The target is a type II toxin-antitoxin system PemK/MazF family toxin from Actinomycetes.

Target sequence: MIGGLHRGSVWVADFEPPIGRRPVVVLTRDAAIPVLTNVTVALITRSAVGSPAEVPLGAAEGLRQDCVANCDNIHTVAVRQLVSRVGELGPERLQRLAGAIRIALDV

Starting binder sequence: SLKEIAESADAQLALVKELKAKGASEKDIERLIQLATKFTVYAFFYSEEVNEHGEEAVANSEDRQEMMKAGKDFLEKAKEVINQ

The predicted pose of the binder on its target:
Amino acid sequence: MIGGLHRGSVWVADFEPPIGRRPVVVLTRDAAIPVLTNVTVALITRSAVGSPAEVPLGAAEGLRQDCVANCDNIHTVAVRQLVSRVGELGPERLQRLAGAIRIALDV
Amino acid sequence: SLKEIAESADAQLALVKELKAKGASEKDIERLIQLATKFTVYAFFYSEEVNEHGEEAVANSEDRQEMMKAGKDFLEKAKEVINQ
């Protein structure tokens, strides 16, 4: 079972190919997580094109410098496919995450 | 190769599962999981570099070096756990 699963936590997720095994940040609100089979995540990748829907991440989140959460690339994943915990976003990055989602989804 | 890297990641997780089943301490299992996780994260970033630039261009990348170190540290810790 997965301890430390909350909005803004960073995990290795084990997607089916071609997405594969890769880091993600959990977007699902904390209140929903205990009752859901699947959660919503944004994929993490090396620094991309500098889109306003990207959130810079680095060592503070348990990752390399110069990577981003890409809120234009959102997926659902079964909770059982979250293999191991990498780290988490702090409060400032969480606010940026919320802003990036609003931009990506035009809300 | 990227295939060999993926096989190593799978082998690490399989070994952690085996050692947990054989009664390894929660602290040791947690450390092994941390190292396997670091290996997998850096393996992913290295794979992106390989796909973008080609393997020759990124042979000395920091991501590859961090991946290799995590793999070595995993093996050293696993040997320690096996010998206790």

All structures and binding outcomes here are computed predictions, with no measured affinities behind them.

## Mutant 1: T37→I and F44→H

On the binder's second helix, T37 hydrogen-bonds to target S84, and F44 rests against target R22 and P23. What happens when both are replaced?

Prediction: The mutant scores far below the parent sequence, with no reliable binding pose. Isoleucine lacks the hydroxyl and histidine is more polar than phenylalanine, so either substitution could be responsible.

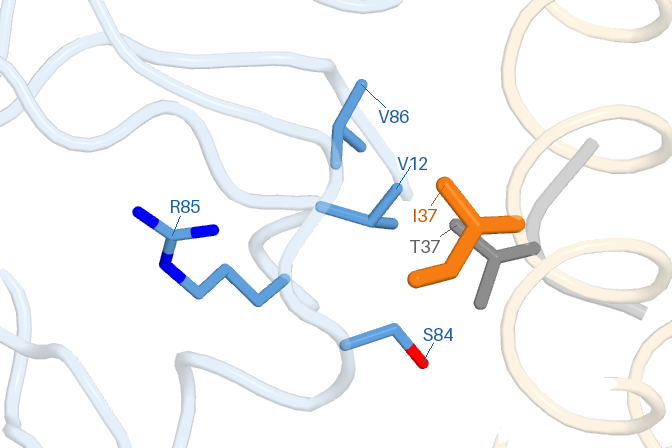
T37→I beside target V12, S84, R85 and V86, with the old side chain gray, the new one orange and target residues blue. Only one of the repeated predictions is pictured each time, with dashes for its possible hydrogen bonds; the text goes by what most predictions agree on, which may be fewer bonds.

## Mutant 2: E48→A

Binder E48, also on helix 2, lies against target T45 and R46 and hydrogen-bonds to the R46 backbone. How does alanine compare?

Prediction: The calculation strongly disfavors it and cannot place the binder with confidence. A methyl group cannot make that hydrogen bond, which probably helps anchor the helix.

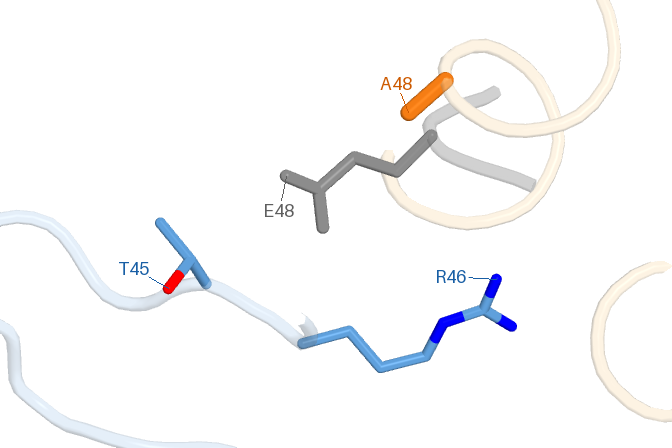
E48→A beside target T45 and R46.

## Mutant 3: A57→F and D63→N

Binder A57 sits in a loop without lasting target contact, while D63 on helix 3 forms a salt bridge with target R64. What do an added ring and a neutral amide do?

Prediction: The pair scores far below the parent sequence, and its pose is uncertain. Losing the charge may matter here, but so may the bulkier loop residue.

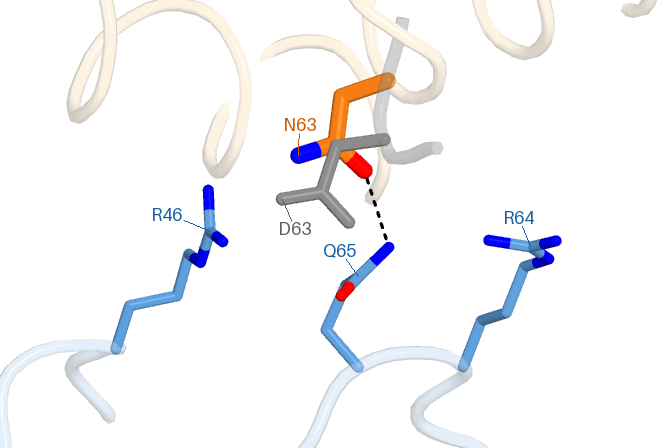
D63→N beside target R46, R64 and Q65.

## Mutant 4: L13→Y

L13, on the binder's first helix, only grazes target R21 and V83. How does tyrosine fare there?

Prediction: It scores above the parent sequence and is carried forward. Y13 packs against target V83 and hydrogen-bonds to S84, while binder F45 gains contact with target P23. The longer side chain seems to span a gap, offering a ring to the valine and a polar group to the serine.

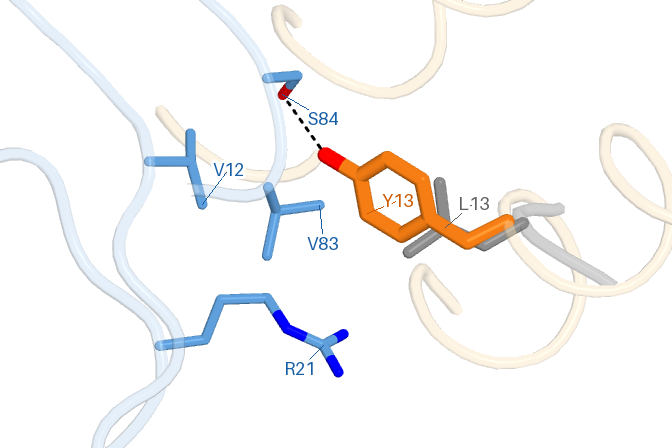
L13→Y beside target V12, R21, V83 and S84.

## Mutant 5: F44→I

Binder F44 covers R22 and P23 on a target strand. Can a branched aliphatic side chain do the same job?

Prediction: The mutant is heavily disfavored. The isoleucine still meets both residues and adds target R21. However, binder F45 leaves target I44, and binder E48 trades its T45 packing and R46 backbone bond for a salt bridge with target R22. The phenyl ring's shape may be what keeps its neighbors seated.

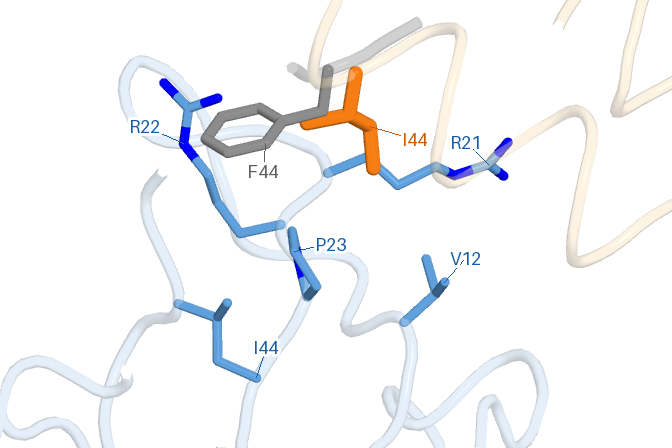
Binder F44→I beside target V12, R21, R22, P23 and I44.

## Mutant 6: E48→N

Binder E48 reaches target T45 and the backbone of R46. Will asparagine, which can also hydrogen-bond, serve in its place?

Prediction: It scores far below the parent sequence, and no dependable pose emerges. Taken with the alanine mutant, this suggests that the site needs glutamate's length, its charge or both.

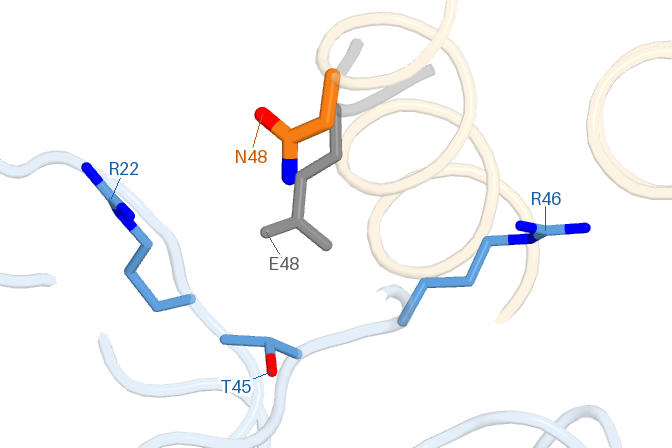
E48→N beside target R22, T45 and R46.

## Mutant 7: D63→A

In the current parent sequence, binder D63 forms salt bridges with target R46 and R64. What follows from trimming it to alanine?

Prediction: The calculation disfavors this by a wide margin and leaves the pose unresolved. In this parent, D63 is the only acid paired with R64, and alanine offers neither charge nor hydrogen bonding, which may explain the drop.

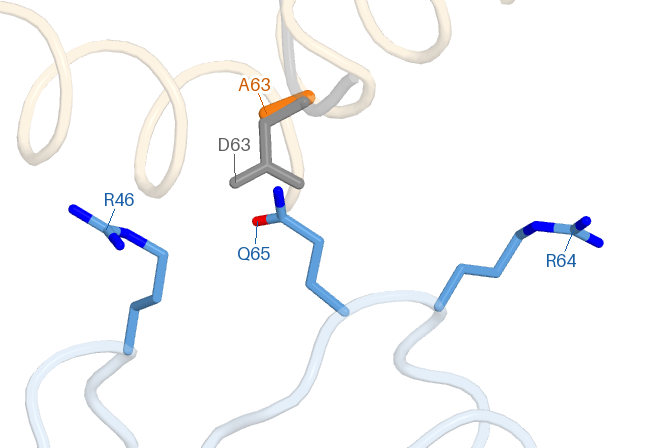
D63→A beside target R46, R64 and Q65.

## Mutant 8: T37→Y

Binder T37 hydrogen-bonds to target S84 and nestles against S84 and V86. Does one hydroxyl-bearing residue stand in for another?

Prediction: Tyrosine scores far below the parent sequence, with no trustworthy placement. Its hydroxyl lies much farther from the backbone, and its ring probably crowds the target strand.

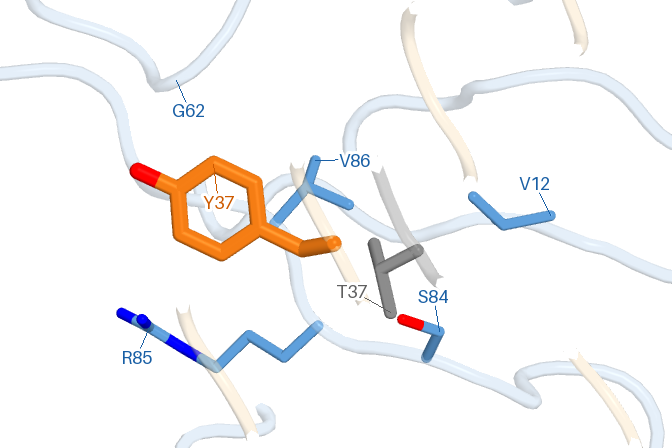
T37→Y beside target V12, G62, S84, R85 and V86.

## Mutant 9: E49→K

E49, on binder helix 2, packs against target R46 and forms a salt bridge with it. What does reversing the charge do?

Prediction: The mutant is strongly disfavored, and the model settles on no firm pose. Lysine likely turns attraction to the arginine into repulsion.

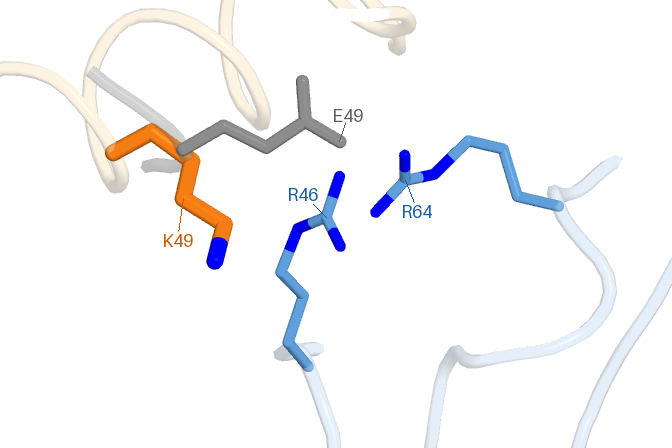
E49→K beside target R46 and R64.

## Mutant 10: A9→I

A9, on binder helix 1, just brushes target R21. Does a larger hydrophobic side chain make a difference?

Prediction: It scores level with the parent sequence, which is retained. I9 packs against R21, but binder F45 loses target P23, so the gain and loss may cancel.

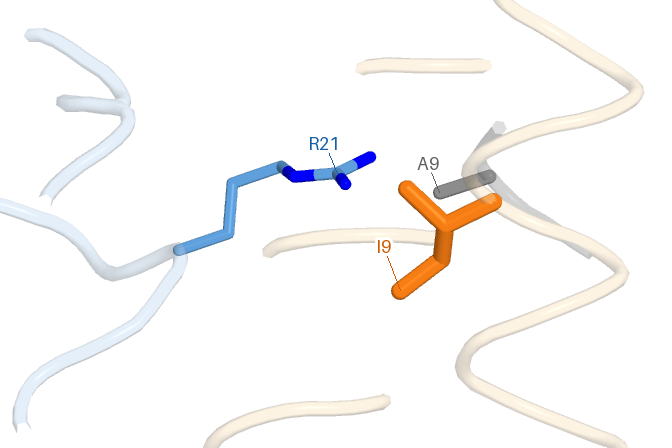
A9→I beside target R21.

## Mutant 11: T37→M

Binder T37 sits against target S84 and V86, hydrogen-bonded to the serine. How does flexible methionine compare?

Prediction: It falls far below the parent sequence and cannot be placed reliably. Every replacement tried here is larger than threonine and removes the hydroxyl near the backbone, so a small polar residue appears to suit the site.

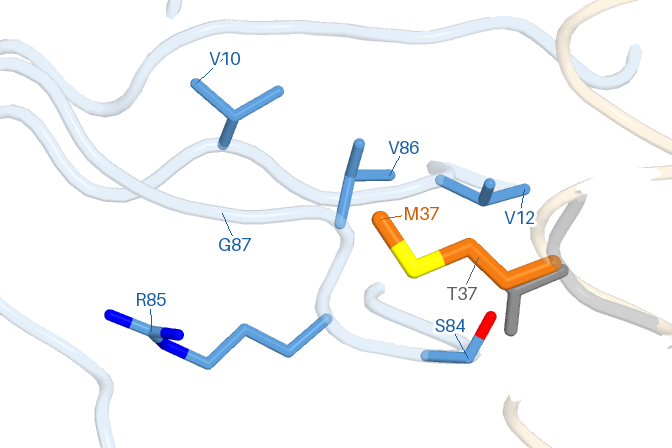
T37→M laid onto the parent's pose, beside target V10, V12, S84, R85, V86 and G87.

## Mutant 12: I33→E

I33, on binder helix 2, makes only glancing contact with target S84. What happens with an acid here?

Prediction: The calculation favors the mutant, which becomes the parent sequence. E33 has no persistent target contact, and binder D63 loses its salt bridge with target R46. The contacts do not explain the gain.

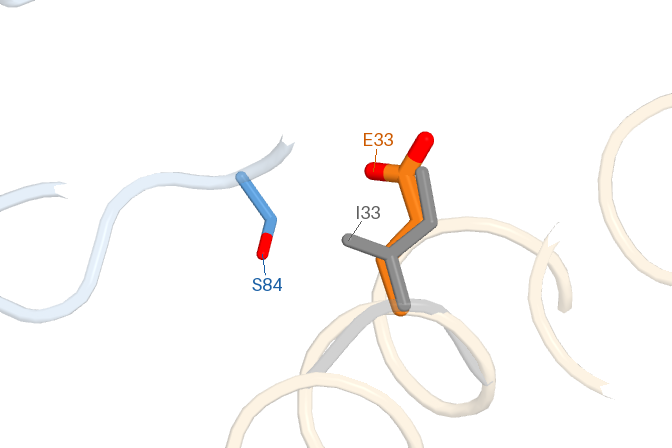
I33→E beside target S84.

## Mutant 13: E30→A and Y42→E

Both positions are on binder helix 2, where E30 makes no regular target contact and Y42 now only skims target R64. How does this pair fare?

Prediction: It scores above the parent sequence, and both substitutions are kept. A30 stays clear of the target, while E42 packs and forms a salt bridge with target R64 and hydrogen-bonds to Q65. Binder E62 also pairs with R64, and binder F45 shifts from target I44, L63 and R64 toward Q65. Surrounding the arginine with acids is a plausible reason, although neither substitution is tested alone.

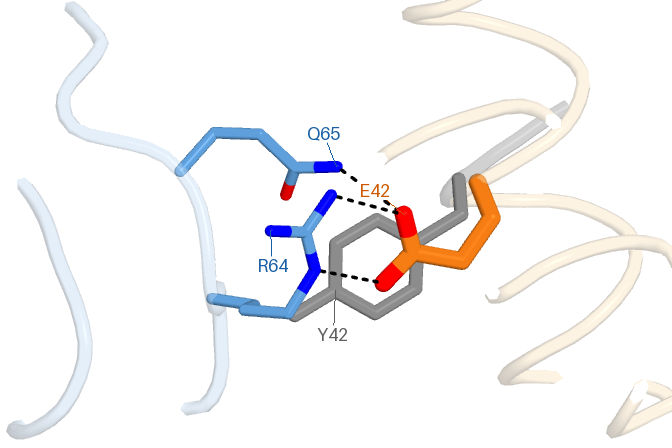
Y42→E beside target R64 and Q65.

## Mutant 14: E52→W and D63→S

Binder E52, on helix 2, lightly touches target S47. Binder D63 now forms salt bridges with target R46 and R64 and hydrogen-bonds to Q65. What comes of replacing both acids?

Prediction: The score is about unchanged, and the parent sequence stays. W52 packs against S47, S63 keeps only the Q65 bond, and binder F45 exchanges target Q65 for T45. With binder E42 and E62 now available to R64, the charge at 63 may matter less than before, or the tryptophan may offset its loss.

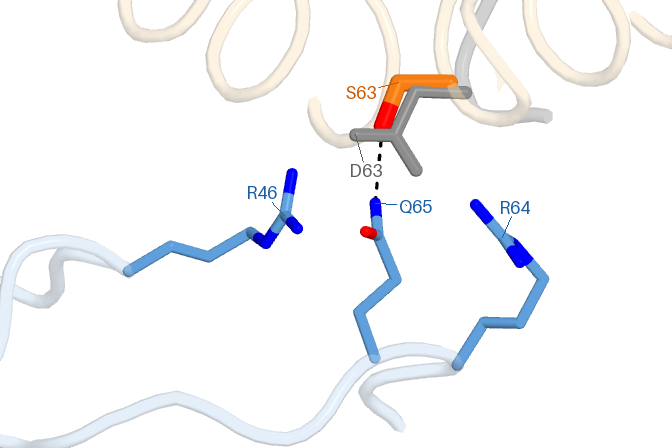
D63→S beside target R46, R64 and Q65.

## Mutant 15: F44→N

The ring of binder F44 lies over target R22 and P23. How does a small amide compare?

Prediction: The calculation heavily disfavors it. N44 touches both residues and hydrogen-bonds to R22. Binder F45 gains target T45 and binder E52 bonds to target S47, but binder E48 loses its hydrogen bond to T45. As with isoleucine, replacing the ring disturbs E48, and new polar contacts apparently do not compensate.

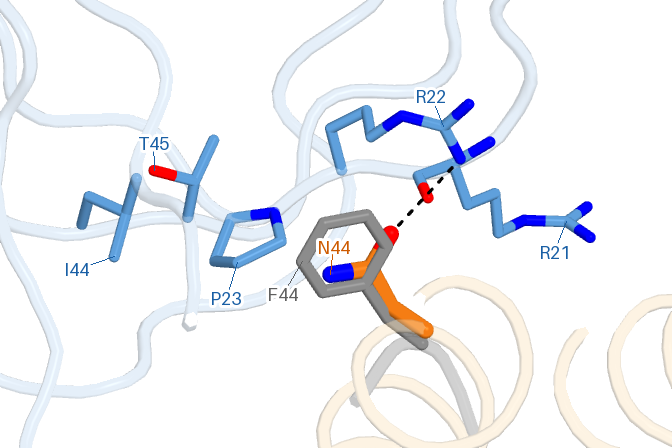
Binder F44→N beside target R21, R22, P23, I44 and T45.

## Mutant 16: F45→G

Binder F45, on helix 2, packs against target R46, Q65 and C67. What happens without its side chain?

Prediction: The mutant scores far below the parent sequence. G45 hardly reaches R46, binder E42 loses its bond to target Q65, and binder E48 loses target T45. New contacts arise, including a salt bridge from E48 to target R22, but glycine probably leaves a cavity and loosens the helix.

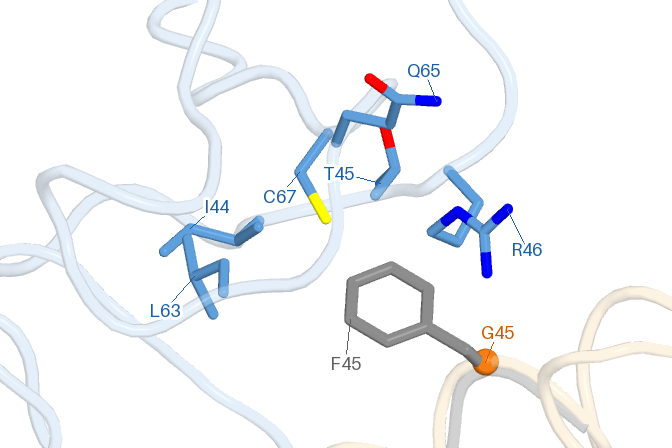
Binder F45→G beside target I44, T45, R46, L63, Q65 and C67.

## Mutant 17: K38→E and E52→L

On binder helix 2, K38 holds a positive charge near target R64, and E52 grazes target S47. What do an acid and a leucine bring?

Prediction: The pair scores below the parent sequence and is dropped. E38 packs against R64 without a salt bridge, and L52 still only grazes S47. Despite some added packing elsewhere, binder E42 and E49 lose their salt bridges to target R64 and R46, and binder E48 loses its bond to target T45. Those losses may outweigh the relief of repulsion, though neither substitution can be singled out.

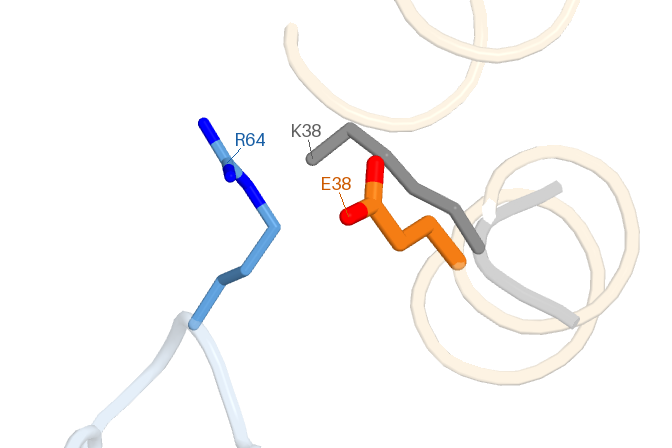
K38→E beside target R64.

## What the target wants from a binder

The best design carries L13→Y, E30→A, I33→E and Y42→E. It scores far above the starting binder, and its interface is predicted with confidence.

Final binder sequence: SLKEIAESADAQYALVKELKAKGASEKDIARLEQLATKFTVEAFFYSEEVNEHGEEAVANSEDRQEMMKAGKDFLEKAKEVINQ

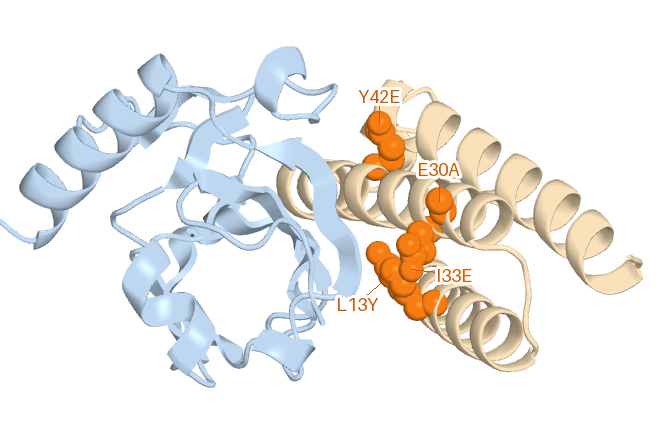
The final complex, with the target pale blue, the binder pale orange and the side chains that differ from the start as orange spheres.

The predictions favor an interface carried by binder helix 2. They call for small, polar T37 against target S84 and V86, F44 over target R22 and P23, and bulky F45 against target R46, Q65 and C67. Binder E48 supplies the reach and charge that suit target T45 and the R46 backbone. From helix 1, binder Y13 adds packing on target V83 and a hydrogen bond to S84.

The calculation also favors acids facing the target's arginines, above all binder E49 at R46. Binder E42, E62 and D63 share target R64, and binder D10 pairs with target R21, though D10 and E62 are never varied. Binder positions 9 and 52 appear more tolerant, as does 63 with serine, though that is seen only alongside W52 once E42 is present.

The changes predicted to harm binding are enlarging binder T37, replacing either phenylalanine at 44 and 45 with a smaller residue, shortening and neutralizing E48, and making position 49 positive. A new contact alone is no guide, since mutants that gain one while unseating E48 are disfavored.